The target here is a bacterial GTP pyrophosphokinase, or one domain of it, from a family of enzymes that make the stress signal (p)ppGpp. The binder is an 86-residue minibinder whose contacts come from two helices.

Target sequence: MSNLERAIILATRAHAGQIDRSGQPYILHPLRVMLKMSSEEARIVAVLHDVLEDTDVTAHDLAAEGFSEEIVEAVQAMSRQEDEDYEDFVLRAKQNSLARTVKMADIEDNMDPSRNVEPSEKDMERLSKYGKALDELMTETENAR
Starting design: MERLRRFLRELERLLEFYRRFLEWYPRLKEFAERWYRRKIERGEITEEVEERFRRYQRLLAEIEEHHMRFFRRRLEQILEEYEREQ

Folding the sequences together gives this model.
Amino acid sequence: MSNLERAIILATRAHAGQIDRSGQPYILHPLRVMLKMSSEEARIVAVLHDVLEDTDVTAHDLAAEGFSEEIVEAVQAMSRQEDEDYEDFVLRAKQNSLARTVKMADIEDNMDPSRNVEPSEKDMERLSKYGKALDELMTETENAR
Amino acid sequence: MERLRRFLRELERLLEFYRRFLEWYPRLKEFAERWYRRKIERGEITEEVEERFRRYQRLLAEIEEHHMRFFRRRLEQILEEYEREQ
Repeated sequence: MSNLERAIILATRAHAGQIDRSGQPYILHPLRVMLKMSSEEARIVAVLHDVLEDTDVTAHDLAAEGFSEEIVEAVQAMSRQEDEDYEDFVLRAKQNSLARTVKMADIEDNMDPSRNVEPSEKDMERLSKYGKALDELMTETENAR
Repeated sequence: MERLRRFLRELERLLEFYRRFLEWYPRLKEFAERWYRRKIERGEITEEVEERFRRYQRLLAEIEEHHMRFFRRRLEQILEEYEREQ
């Protein structure tokens, strides 16, 4: 079975050379999200949460590395599907307890504008979208009826 | 105690998140106001400009409302988790 150290190594290699909006190494974002988690499982999901969306790593690669089905499913729930609108994506992530926890911290990190230089119209739109997502993720999950 | 340390860590994280909001939110308001003032100064007030400015005001209100609601709900959650885990 794989572990946190292997997840950090995999994510660091997969994100190598990528930069964020402020020009910093992209890997710092998954690491900050990871450090906000309380369990090893949540830390693994957090550090891996963007590898399926932003790199060549696949769910098969994660399974082959020895990550559990629970971890792989949570990382998949963190990855937006083709043609999925953002609100539906948030609702889907909410249904997975590991992904829900990680997604809240992910959005929190994305909303930190201290790494942005100047405010813009794009920032207003992005922050409104994220605030709405946080509201949804904080709402209790209800059984369908 | 691990219970108390977790509580304090989560509370500090929430307070820092909200402190950062209070630093950047006025800058977003200022951007929207400057944008509109420049349109006035250039004599460029059209229905499209008015609609865009109204959209900025709605977005700013939504941002504030969601951040305040998140802070309130998260704080309550942190307090409840601490009380439940005695």

The starting design lies mainly on target helices and the loop around N116 to S120. On helix 1, F17 packs on target E108, M111 and L134, W24 on P113 and L127, and F31 on P119, S120, E121 and M124. Helix 2 adds Y56, L60 and I63 around target M124, and F70 against L134 and M138. Charged pairs surround these: binder R13 with target E108, R20 with D112, R52 and R55 with E121, and R69 with D135.

Nothing described here has been made or tested in a lab; structures and binding effects alike are predictions. Each step mutates the parent sequence, the best design so far, and a variant replaces it only by ranking higher.

Q: What happens when three neighbors on helix 2 change together, as R52Y/Y56A/L60K?

A: The variant underperforms the parent sequence in silico by a wide margin, and the model finds no reliable binding position. In the parent, R52 pairs with target E121, Y56 hydrogen-bonds to E121 and packs on M124, and L60 also packs on M124. The set removes a charge and an aromatic ring and puts a charge at a greasy contact, a likely but unseparated mix of causes.

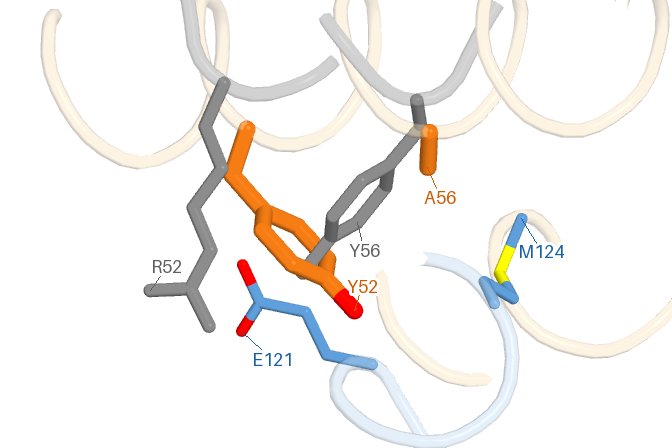
Y56A and R52Y near target E121 and M124, with old side chains gray, new ones orange and the target blue. Each close-up shows one of several predicted models, with close polar atoms joined by dashes; only those that persist from model to model count as bonds in the text.

Q: E23 sits on helix 1 without a lasting target contact. What does E23V do?

A: It performs on par with the parent sequence in silico, which stays in place. Neither side chain holds a steady contact with the target, so swapping charge for grease probably has little to act on.

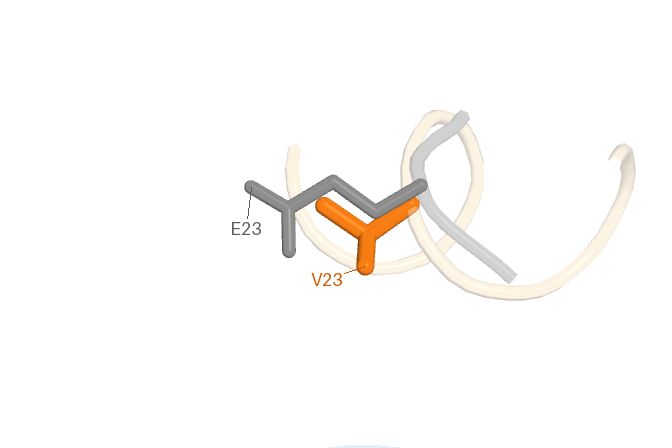
E23V on helix 1, with no target residue close enough to draw.

Q: How does the design respond to R13L/F17H on helix 1 plus H67E/R73H on helix 2?

A: It underperforms by a wide margin in silico, with no trustworthy docked position. The parent's R13 pairs with target E108, F17 packs on E108, M111 and L134, H67 touches M111, and R73 touches M138. H67E brings an acid toward a greasy methionine, which may hurt, but the four mutations can't be told apart.

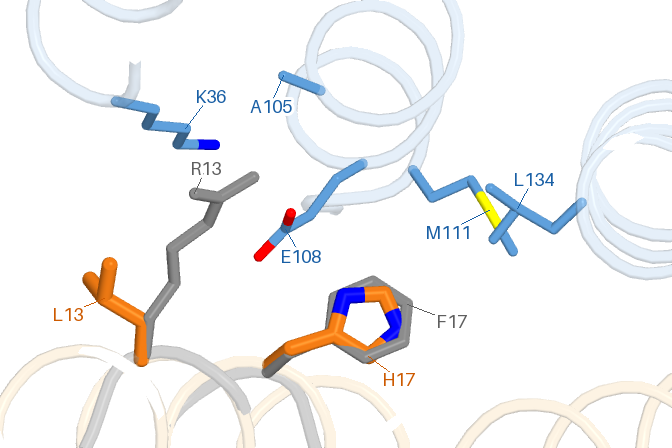
R13L and F17H laid onto the earlier pose, near target K36, A105, E108, M111 and L134.

Q: What if F17I on helix 1 is joined by E62K/I63R on helix 2?

A: This variant also ranks far below the parent sequence in silico, and its binding position is lost. I63 had packed on target M124, L127 and S128, while E62 hydrogen-bonded to S128. Arginine is a poor match for I63's greasy surroundings, a plausible factor alongside the other two mutations.

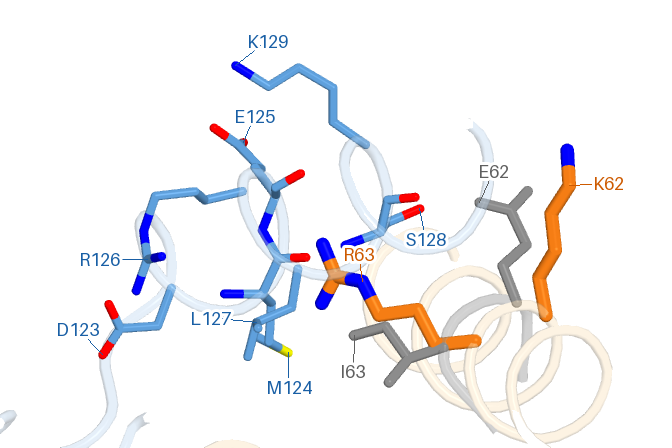
I63R and E62K laid onto the earlier pose, near target residues D123 to K129.

Q: F31 packs on target P119, S120, E121 and M124. Can a smaller greasy side chain, F31L, stand in?

A: No: the single mutation underperforms by a wide margin in silico, and the predicted complex becomes unreliable. Leucine is still greasy, so the loss probably reflects the missing size and flat aromatic ring of phenylalanine.

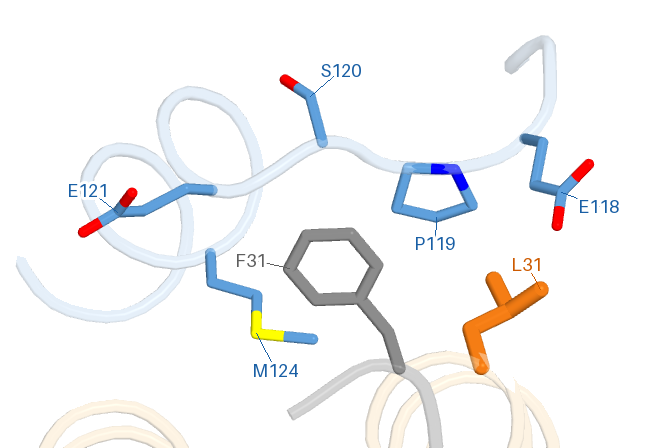
F31L near target E118, P119, S120, E121 and M124.

Q: R52 on helix 2 forms a salt bridge with target E121. What does R52H do alone?

A: It underperforms by a wide margin in silico, again without a dependable binding position. Histidine is shorter and mostly uncharged at neutral pH, so it is likely a weak replacement for arginine opposite an acid.

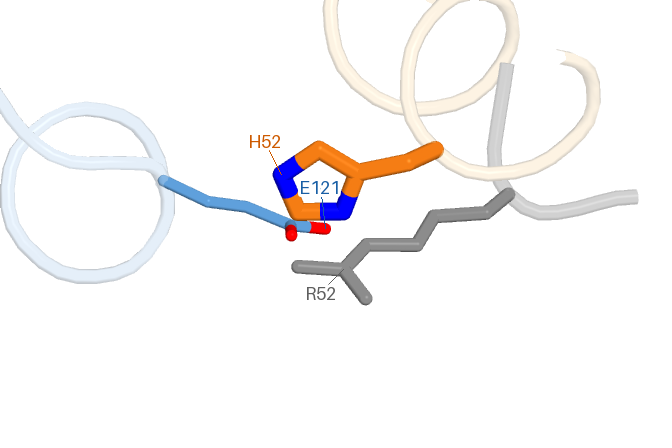
R52H near target E121.

Q: How do E10A and F17Y on helix 1 fare together with Y56A on helix 2?

A: They underperform by a wide margin in silico, and no stable placement emerges. E10 had no steady contact to lose. F17 had its packing on target E108, M111 and L134, and Y56 its hydrogen bond to E121 and packing on M124. Alanine cannot replace that aromatic contact, though F17Y may contribute too.

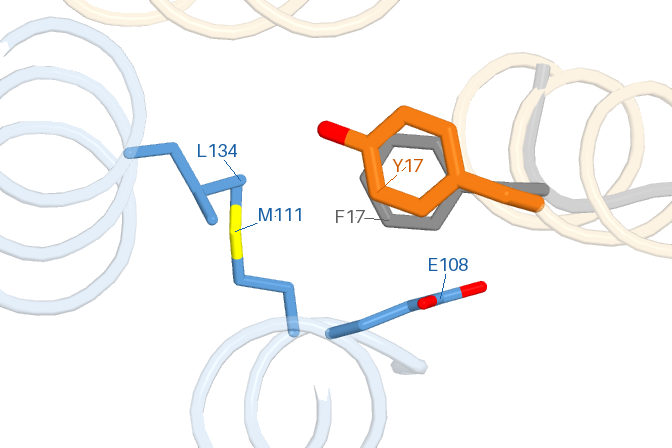
F17Y laid onto the earlier pose, near target E108, M111 and L134.

Q: Now E10 changes by itself, to threonine. What does E10T do?

A: It performs about as well as the parent sequence in silico, which is kept. Residue 10 has no steady target contact before or after. The salt bridge from R13 to target E108 and the packing of Q77 on M138 do drop out of the model, and the contacts don't explain why the ranking holds.

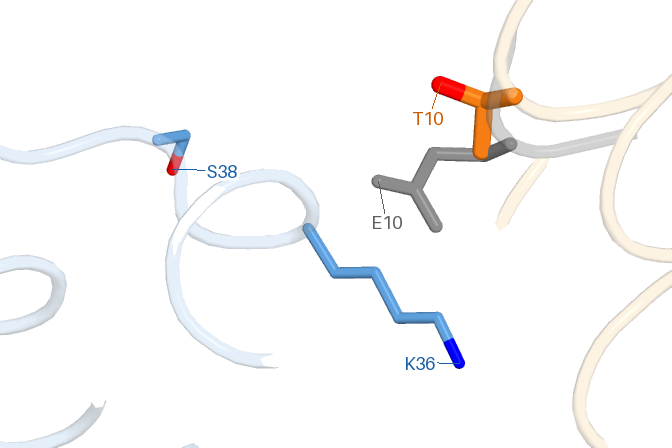
E10T near target K36 and S38.

Q: What follows from R20W/R27K/L28F on helix 1 with H66Y on helix 2?

A: The set underperforms by a wide margin in silico and loses its predicted position. R20 had paired with target D112, R27 had hydrogen-bonded to the backbone of V117, L28 had packed on M124, and H66 had contacted G131, K132 and D135. R20W gives up a charge facing an acid, one possible cause among four.

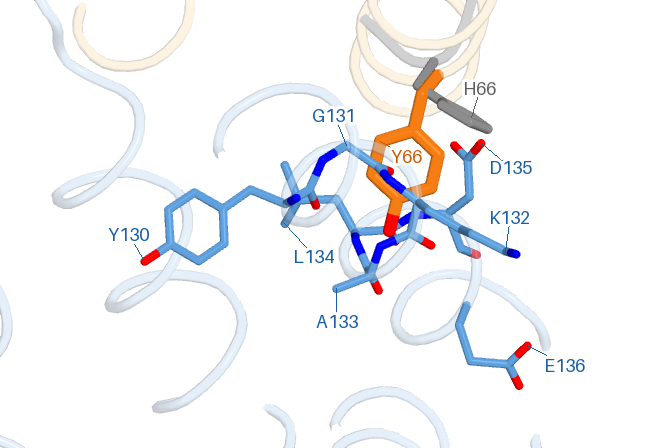
H66Y laid onto the earlier pose, near target residues Y130 to E136.

Q: R55 on helix 2 forms salt bridges with target E121 and E125. What does R55Y do?

A: It outperforms the parent sequence in silico and becomes the new parent. The charged pairs give way to a hydrogen bond and packing, both on target E125, and nearby E62 gains a salt bridge with K132. Tyrosine can offer polar and aromatic contact at once, which may be why it suits this edge.

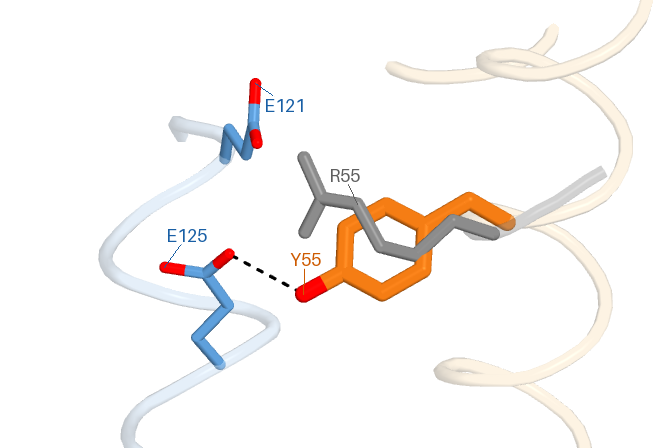
R55Y near target E121 and E125.

Q: With Y55 in place, what do R27M/L28M/F31L on helix 1 and F70W on helix 2 do?

A: They underperform by a wide margin in silico, and the binder docks differently. L31 now packs on target L134, D135 and M138 instead of the P119 region, M28 moves to G131, and W70 lands on E118 and P119. M27 also loses the hydrogen bonds R27 made to the backbone of N116 and V117. The set probably undoes what anchors the original arrangement, but no single culprit stands out.

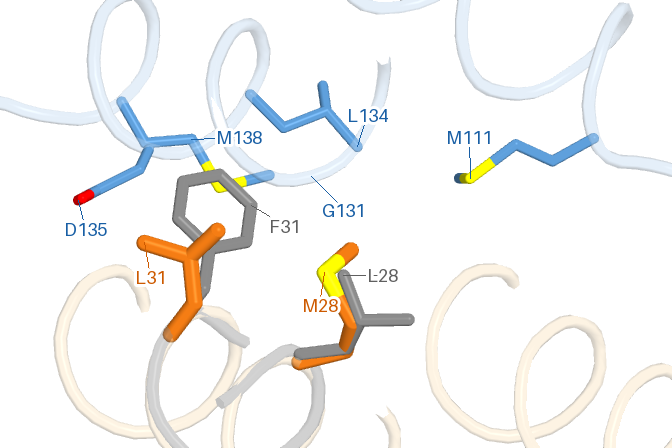
F31L and L28M with the old binder laid onto the new pose, near target M111, G131, L134, D135 and M138.

Q: What about F31M on helix 1 with Y56R/F70R/R73H on helix 2?

A: Another wide underperformance in silico, this time with contacts still modeled. M31 keeps target S120 and M124 but loses P119. R56 pairs with E121, and R70 gains a salt bridge with E108 but gives up L134. H73 trades a salt bridge with D135 for packing on M138. New charge pairs apparently don't make up for lost greasy and aromatic contact.

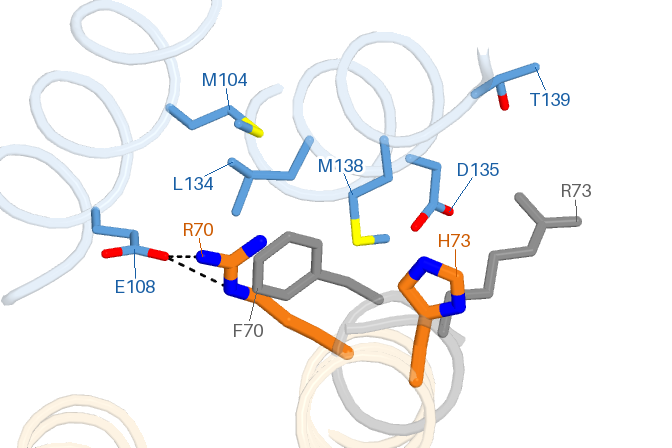
F70R and R73H near target M104, E108, L134, D135, M138 and T139.

Q: Where does R20Q on helix 1 lead when combined with Y56H/R73K on helix 2?

A: It outperforms the parent sequence in silico, and all three mutations carry forward. Q20 swaps a salt bridge with target D112 for packing on D112 and P113. H56 keeps the contacts of Y56 with E121 and M124. K73 keeps the salt bridge with D135 and adds M138 and T139. Preserving the positive charge at 73 probably helps, though the gain belongs to the set.

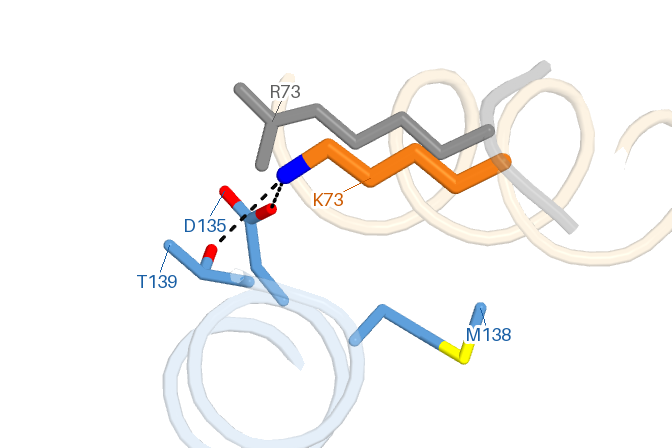
R73K near target D135, M138 and T139.

Q: Further along helix 2, what do R69M/R74A/Q77M do?

A: They underperform by a wide margin in silico, leaving no dependable binding position. R69 had a salt bridge with target D135, while R74 and Q77 packed on M138. Methionine cannot pair with an acid, so R69M is a reasonable suspect, but the set doesn't isolate it.

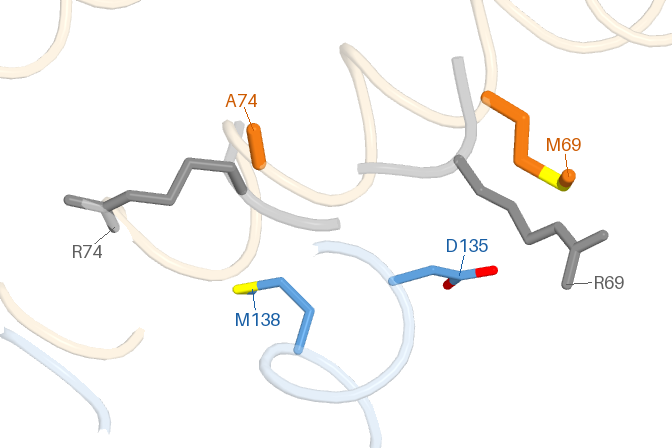
R69M and R74A laid onto the earlier pose, near target D135 and M138.

Q: Next come E16H on helix 1 and H56Y/H67F/M68G on helix 2. How do they rank?

A: They outperform the parent sequence in silico, so the set is adopted. F67 extends the contact of H67 with target M111 to Y130, G131 and L134. Y56 returns with the same contacts H56 had, and positions 16 and 68 have no steady contact either way. The larger greasy surface at 67 is a likely contributor, not a proven one.

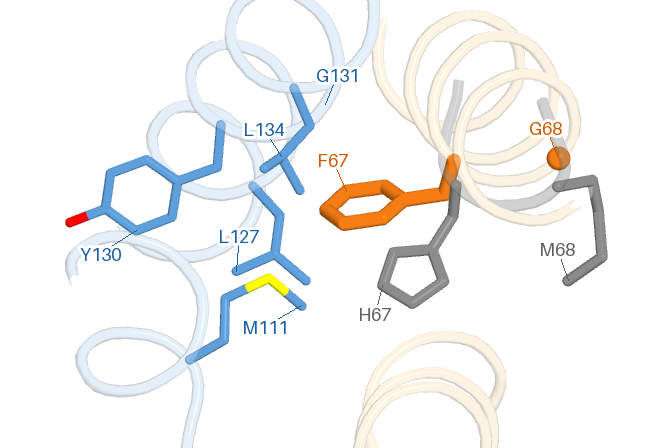
H67F and M68G near target M111, L127, Y130, G131 and L134.

Q: R3A/F21Y on helix 1 and E76R on helix 2 all fall outside the steady contacts. Does the ranking move?

A: Yes, the variant outperforms the parent sequence in silico and takes its place. None of the three side chains gains a steady target contact. Elsewhere, R13 adds packing on target E108, R27 a hydrogen bond to N116, and K73 one to T139. How the mutations would cause this isn't clear from the contacts.

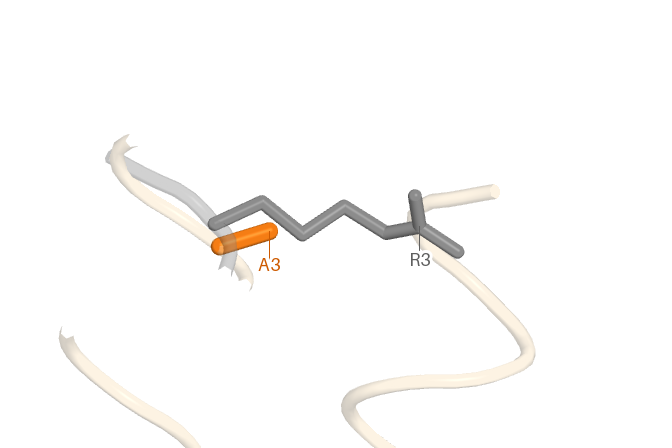
R3A on helix 1, with no target residue close enough to draw.

Q: What if F17R/F31N on helix 1 meet Y56H on helix 2?

A: The variant underperforms by a wide margin in silico, and the binder settles in a different position. R17 now pairs with target E121 and E125, N31 hydrogen-bonds to D135 and T139, and H56 moves to E108. Two aromatic anchors have become polar, which probably favors the shift. H56 worked in an earlier parent, so it is a less likely cause alone.

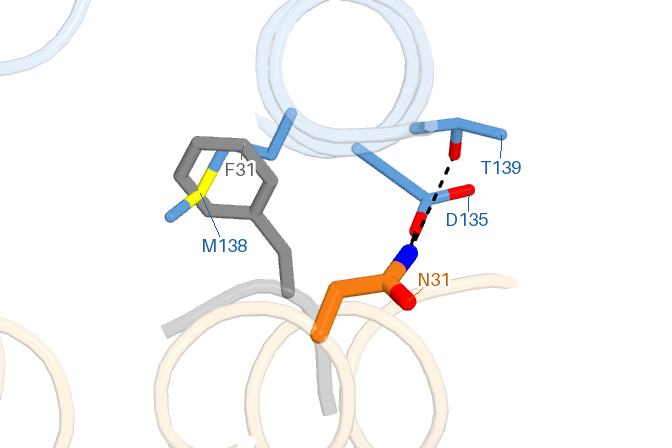
F31N with the old binder laid onto the new pose, near target D135, M138 and T139.

Q: How does E10K on helix 1 fare with Y55I/F70L/K73E on helix 2?

A: It underperforms by a wide margin in silico, with a shifted position. I55 loses the hydrogen bond and packing on target E125, while L70 still packs on L134 and M138. E73 puts a negative charge near D135, where K73 had a salt bridge. That repulsion is a likely contributor, and R13 also loses its contacts with K36 and E108.

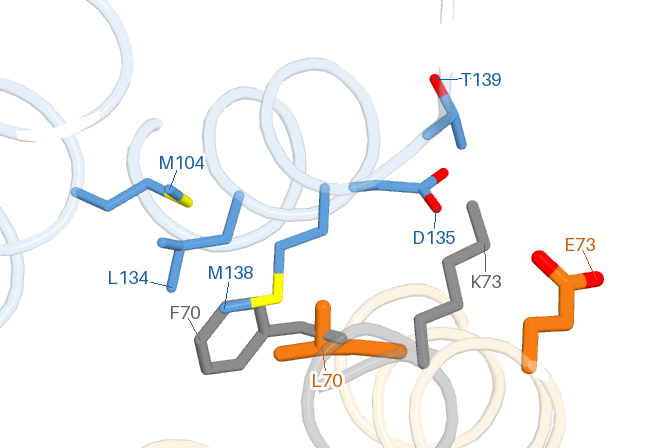
F70L and K73E near target M104, L134, D135, M138 and T139.

Q: Finally, what do W24Y/L28A on helix 1 and I63L on helix 2 do?

A: They underperform the parent sequence in silico, clearly but less drastically than many sets. Y24 gives up the hydrogen bond to the backbone of target M111 and the packing on P113, N116 and D123. A28 keeps only M124, and L63 no longer reaches it. Smaller side chains at 24 and 28 probably leave less greasy contact.

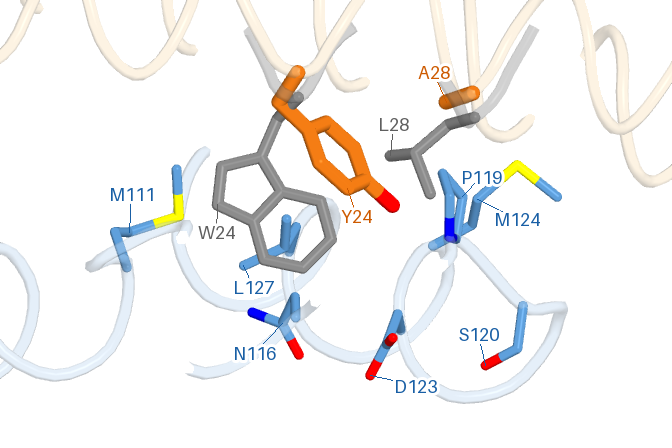
W24Y and L28A near target M111, N116, P119, S120, D123, M124 and L127.

The parent sequence from the R3A/F21Y/E76R step therefore finishes as the best design, and it far outperforms the starting design in silico.

Final design: MEALRRFLRELERLLHFYRQYLEWYPRLKEFAERWYRRKIERGEITEEVEERFRYYQRLLAEIEEHFGRFFRKRLRQILEEYEREQ

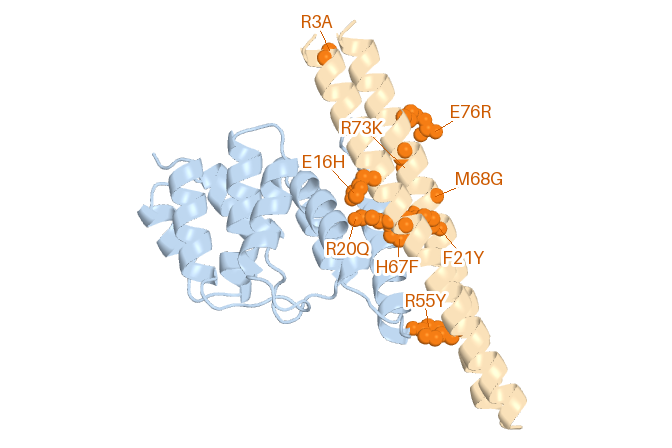
The whole final complex, with the target pale blue, the binder pale orange and the side chains that differ from the start shown as orange spheres.

What does this target want from a binder? The predictions favor an aromatic and greasy core framed by well-placed charges. The clearest lessons come from single mutations: keep phenylalanine at 31 against target P119, S120, E121 and M124, keep arginine at 52 opposite E121, and prefer tyrosine to arginine at 55 beside E125.

Other lessons rest on combinations, so hold them more loosely. F17 and F70 cover the greasy patch around target M111, L134 and M138, and every set replacing either one ranks far lower. Phenylalanine at 67 appears to extend that patch. W24, L28 and I63 fill the area around L127 and M124, where smaller or charged replacements appear only in losing sets. At 56, tyrosine and histidine both occur in improved designs, while alanine and arginine do not.

Near target D135, a positive charge at 69 and 73 looks favorable, with lysine accepted at 73. Position 20 tolerates glutamine despite the lost salt bridge with D112, so not every charged pair is essential. What to avoid is an acid facing D135, a charge pushed into the greasy core, or an aromatic anchor trimmed away. Positions without steady contacts, such as 10 and 23, seem freer to vary, but the gain from R3A/F21Y/E76R shows that they can still accompany a change in ranking.